# Nanobody substitutions at a mixed-charge site on UPF0235 protein CJD35_18490

The site on the bacterial UPF0235 protein CJD35_18490 posed a problem of mixed chemistry. Its strands carried arginines among nonpolar side chains, while its loops presented aspartates and backbone groups. A nanobody (VHH) therefore faced both signs of charge, as well as hydrophobic surface, within one footprint. All structures and rankings described here were computed, and none reflects a measured affinity.

Target sequence: MARPKVSCPPRADILALVDGAGRLPVRVTPNASADAITLATADGILHVRTTATPEGGKANEAVLKLLAAALGQPVSALELLRGSTGRNKIVRVI

Starting nanobody: EVQLVESGGRLVRTGGSLRLSCAASGFPVSGFNMGWFRQAPGKEREVVAAIRHVRGRTWHADFVKGRFTISRDNAKNTVYLQMNSLKPEDTAVYYCAAIGFFDIEGDIEVDYWGQGTQVTVSS

Residues were numbered sequentially along each chain, without an antibody numbering scheme. All substitutions were in the nanobody, and each mutant was compared with its parent, the best design up to that point.

## G31H+D103Q

The double mutant G31H+D103Q ranked about level with the parent and was not retained. In CDR1, H31 kept the main-chain hydrogen bond that glycine had made with target G20. In CDR3, D103 had formed a salt bridge with target R27 and rested against target I45, whereas the neutral Q103 only grazed target N88. Losing the salt bridge carried no evident net cost, although the effects of the two substitutions could not be separated.

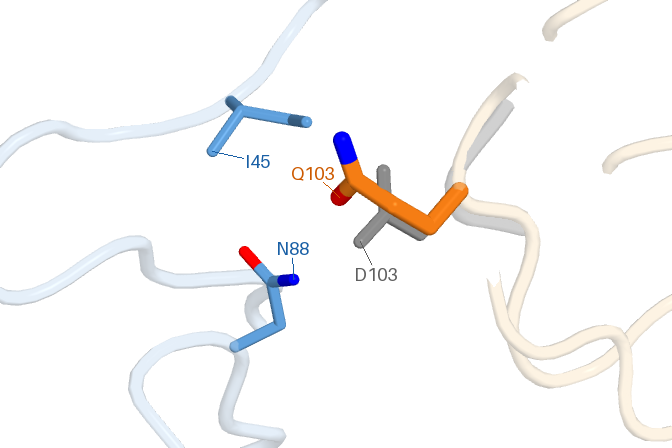
D103Q, with the old binder laid onto the new pose, the old side chain in gray, the new one in orange and target I45 and N88 in blue. In every panel, a dashed line is a polar contact in that particular model; the text counts only contacts that most of the models share.

## G31S

G31S left predicted affinity essentially unchanged, so glycine stayed. Serine made the same backbone-to-backbone hydrogen bond with target G20. That bond needs no side-chain atoms, which probably explained why a small polar group made little difference.

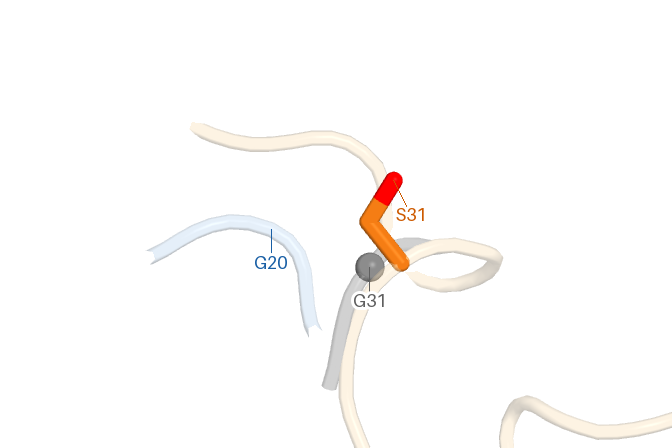
G31S beside target G20.

## H53V

H53V was computed to be strongly unfavorable and was discarded. In the parent, H53 of CDR2 hydrogen-bonded to the backbone of target L17 and lay against target L17 and D19. The mutant could not be placed reliably on the target. Valine is shorter, branched and has no polar side-chain atoms, so the loss of both the hydrogen bond and the ring's fit was a plausible cause.

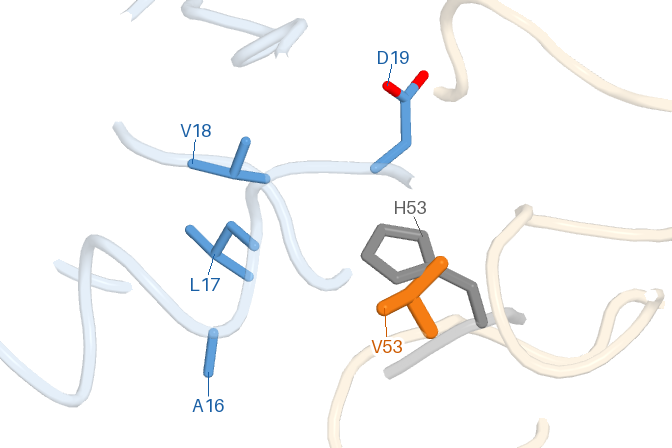
H53V with target A16, L17, V18 and D19.

## R52L

The modelled interface improved with R52L, and this mutant became the parent. R52 in CDR2 had hydrogen-bonded to the backbone of target A42 and D43 while leaning on D43. Leucine gave up the hydrogen bonds but kept the packing. A long, charged side chain is costly to immobilize and strip of water, and the arginine's bonds may not have repaid that cost.

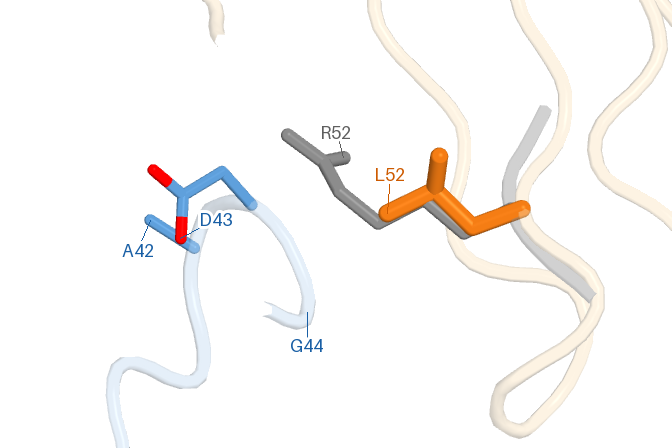
R52L at target A42, D43 and G44.

## E105D

With E105D, predicted affinity was lower, and glutamate was kept. The substitution preserved the charge and shortened this CDR3 side chain by one methylene. Neither residue touched the target consistently, so the contacts did not explain the decline.

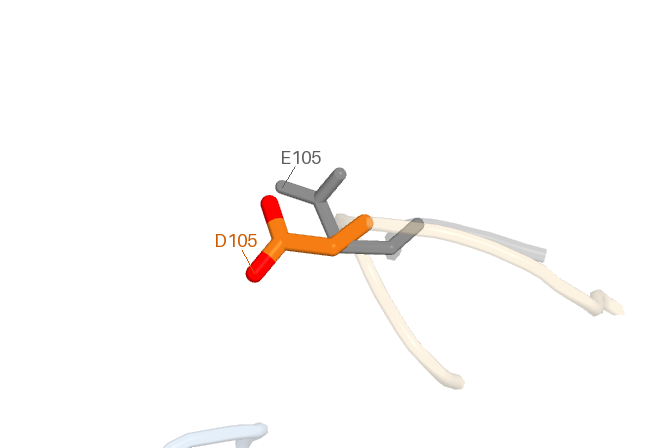
E105D, with no target residue near enough to be drawn.

## F102D

F102D ranked far lower than the parent and was dropped. F102 in CDR3 had made only glancing contact with target D43 and I45, yet the aspartate mutant yielded no trustworthy model of the complex. A carboxylate near target D43 may have been repelled, or the ring may have helped to shape CDR3. The sparse direct contacts alone did not account for so large an effect.

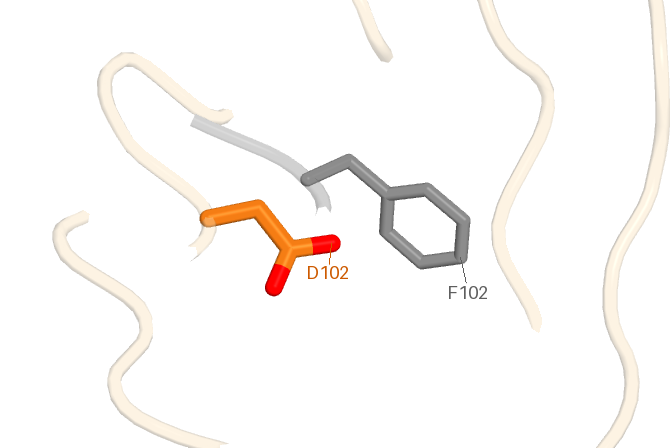
F102D, with no target residue within drawing range.

## G100L+D111E

The pair G100L+D111E was computed to be favorable, and both CDR3 substitutions were carried forward alongside R52L. G100 had scarcely reached target R23 and I90, whereas L100 packed against target R23, R82 and I90. E111 maintained the salt bridge that D111 had made with target R23. Elsewhere, nanobody D103 lost a hydrogen bond to target N88, and nanobody E109 lost its packing against target R82.

Arginine has an aliphatic stem beneath its charged tip, so two arginines and an isoleucine can offer leucine a largely nonpolar seat. Filling that space was a reasonable explanation for the gain, but neither substitution was tested alone, and the credit belonged to the pair.

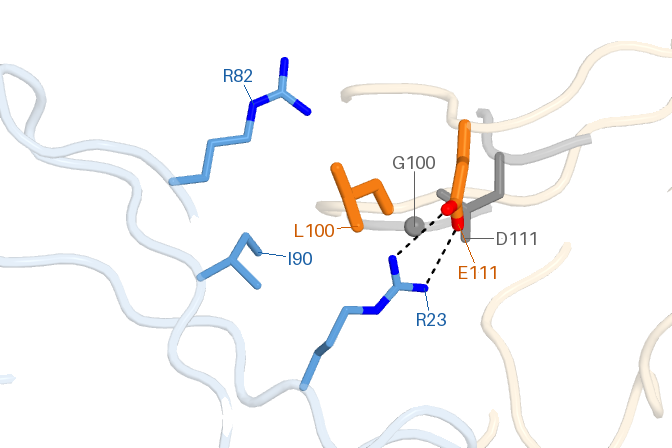
G100L+D111E with target R23, R82 and I90.

## E105D in the R52L+G100L+D111E background

Repeated on the new parent, E105D made no appreciable difference to the ranking and was not adopted. Again, neither acid held a stable contact with the target. The earlier penalty thus appeared to depend on the surrounding sequence, for reasons the contacts did not reveal.

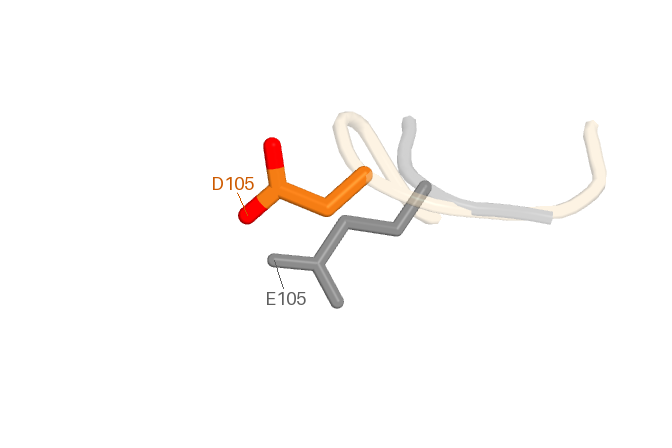
E105D, without any target residue close enough to show.

## F102Y

The modelled interface deteriorated with F102Y, leaving the parent in place. F102 now packed against target D43, while tyrosine merely brushed target G44 and I45. The added hydroxyl makes the ring longer and more polar and may have displaced it. Aromatic character alone seemed insufficient here.

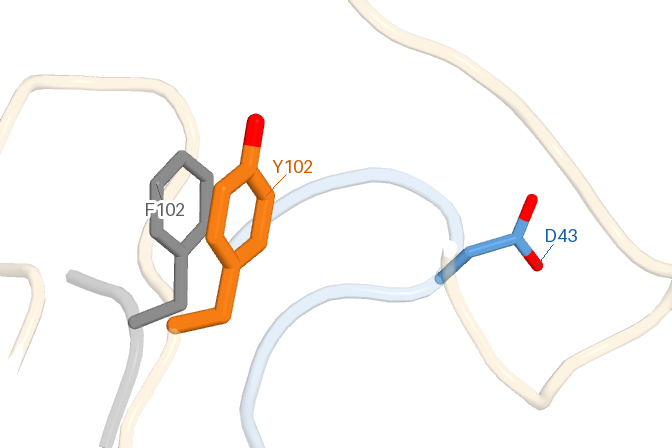
F102Y next to target D43.

## F102V

F102V ranked lower and was set aside. The ring's packing against target D43 gave way to marginal contacts between valine and target D43 and I45. Valine preserved hydrophobicity but probably lacked the reach. Together, the three replacements suggested a preference for a large, nonpolar ring at this position.

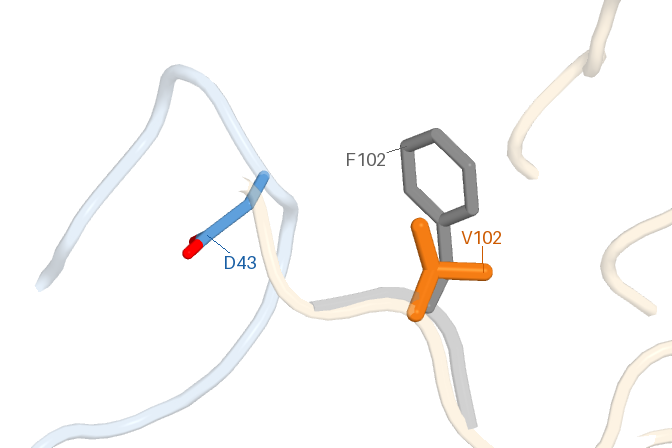
F102V next to target D43.

## D103S

Predicted affinity was higher with D103S, which was incorporated into the parent. D103 had paired with target R27 and contacted target I45, but its negative charge also sat close to that of target D43. Serine replaced the salt bridge with a hydrogen bond to target R27. Two further interactions appeared: a backbone hydrogen bond between nanobody I104 and target D43, and a salt bridge between nanobody D107 and target R27.

Removing the charge probably relieved repulsion and let CDR3 settle while another acid engaged the arginine. Glutamine had also removed this charge without a net gain, although together with G31H and in an earlier parent, so serine's small size or the background may have mattered too.

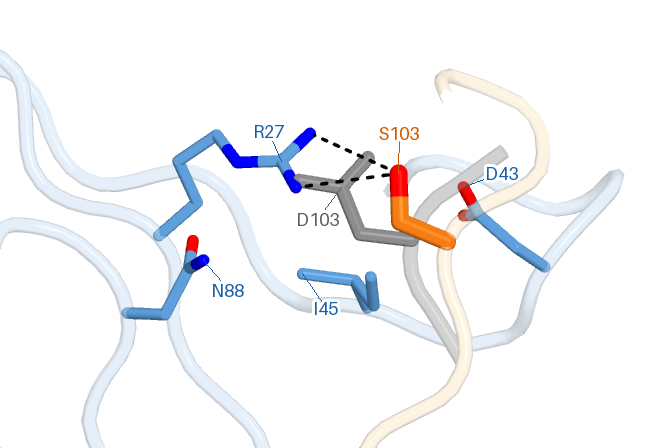
D103S among target R27, D43, I45 and N88.

## G31Y

G31Y was computed to be unfavorable and was not kept. Tyrosine preserved the main-chain hydrogen bond to target G20 and added packing against that residue, so no lost contact explained the result. Serine had been tolerated here, as had histidine in a double mutant. The still larger tyrosine may have been harder for CDR1 to accommodate.

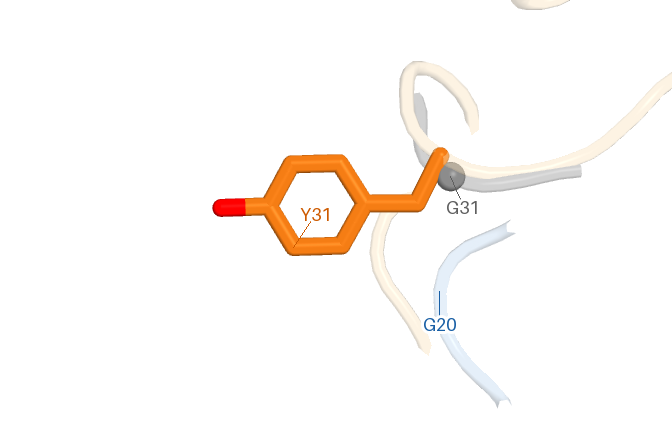
G31Y beside target G20.

## I104T

The I104T mutant ranked on a par with its parent, and isoleucine remained. Both residues made a backbone hydrogen bond to target D43 and packed against it, and threonine added a second hydrogen bond to the same residue. That bond may only have offset the cost of desolvating a hydroxyl and giving up nonpolar surface.

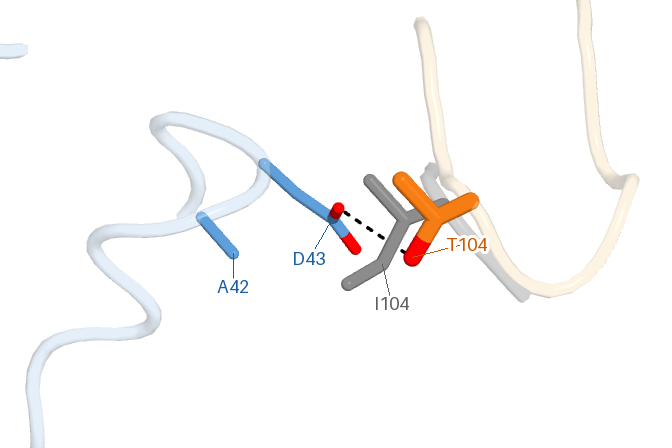
I104T with target A42 and D43.

## R57Q

R57Q was computed to be roughly neutral and was not carried forward. R57 in CDR2 had rested against target A42, whereas glutamine hydrogen-bonded to that residue's backbone. One modest contact apparently stood in for another, with no sign that the positive charge was needed.

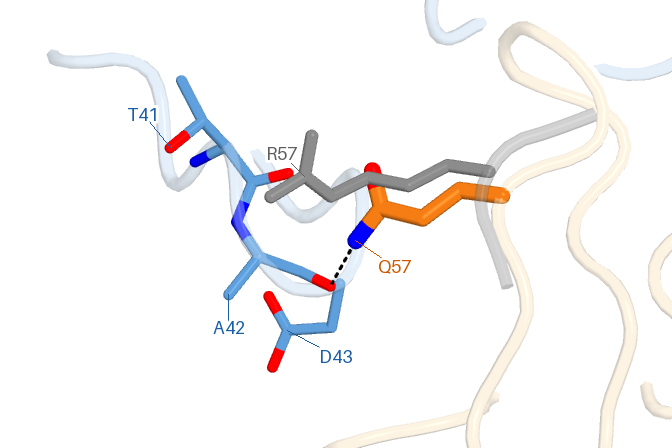
R57Q near target T41, A42 and D43.

## L100F

For L100F, predicted affinity was lower, and the parent stood. Phenylalanine contacted the same target residues as leucine: R23, R82 and I90. The identity of the partners therefore did not explain the decline. A larger, flat and rigid ring may have fitted between them less well than a branched aliphatic chain.

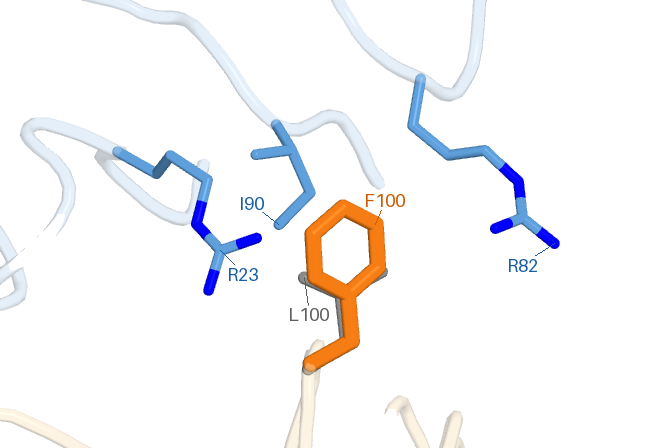
L100F with target R23, R82 and I90.

## F32D+H53R

The modelled interface deteriorated sharply with F32D+H53R, and the mutant was rejected. In the parent, F32 of CDR1 covered target D19, G20 and A21, while H53 hydrogen-bonded to the backbone of target L17 and contacted target L17 and D19. No dependable binding geometry emerged for the mutant. Aspartate may have brought like charge toward target D19, and arginine may have failed to reproduce the compact histidine's fit. H53V had already shown position 53 to be sensitive, but F32 was never changed alone, so its share remained unresolved.

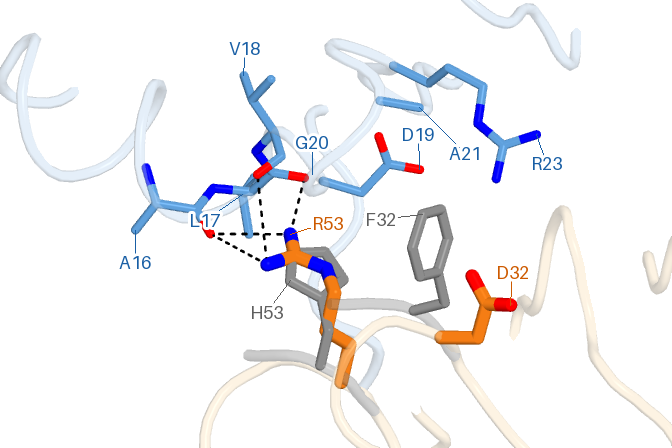
F32D+H53R with target residues A16 through A21 and R23.

## The highest-ranked design

The best design carried R52L+G100L+D103S+D111E. It ranked far higher than the starting nanobody, and its interface was predicted with confidence.

Final sequence: EVQLVESGGRLVRTGGSLRLSCAASGFPVSGFNMGWFRQAPGKEREVVAAILHVRGRTWHADFVKGRFTISRDNAKNTVYLQMNSLKPEDTAVYYCAAILFFSIEGDIEVEYWGQGTQVTVSS

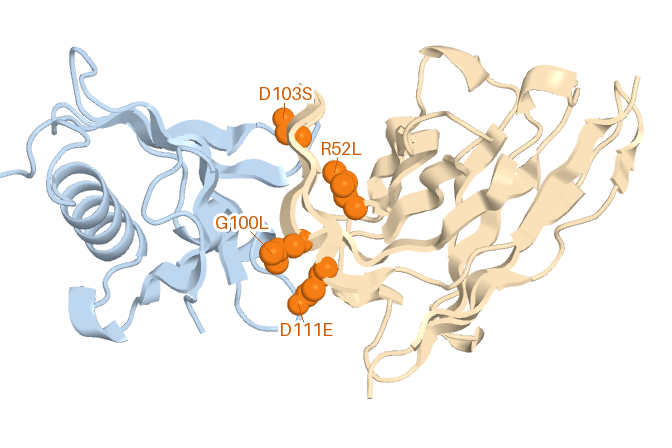
The whole final complex, with the target in pale blue, the nanobody in pale orange and the side chains that differ from the start as orange spheres.

## What the predictions favored at this site

Along target L17 to A21, the predictions favored nanobody H53, whose ring combined packing with a hydrogen bond to the target backbone. Nanobody F32 and V54 supplied neighboring nonpolar contacts, and G31 bonded through its main chain with no need for a side chain. Both mutants that replaced H53 ranked far lower.

On the target strands, the favored arrangement joined hydrophobic packing with acidic partners for the arginines. Nanobody L100 sat against target R23, R82 and I90, and nanobody F101, which was never varied, against target P25, I45, N88 and I90. In the final model, salt bridges linked nanobody E105 to target R27, D107 to target R27 and R87, E109 to target R82, and E111 to target R23. Their individual contributions were not established.

Around target D43, the predictions favored uncharged nanobody side chains: leucine at 52, phenylalanine at 102 and serine at 103. Position 104 accepted isoleucine or threonine, and position 57 arginine or glutamine.

The models argued against acids close to target D43, against replacing H53 or F102, and against the extra bulk of tyrosine at nanobody position 31 or phenylalanine at 100. An added hydrogen bond or packing contact did not by itself raise predicted affinity, which appeared to depend more on matching side-chain size and charge to each patch of the target.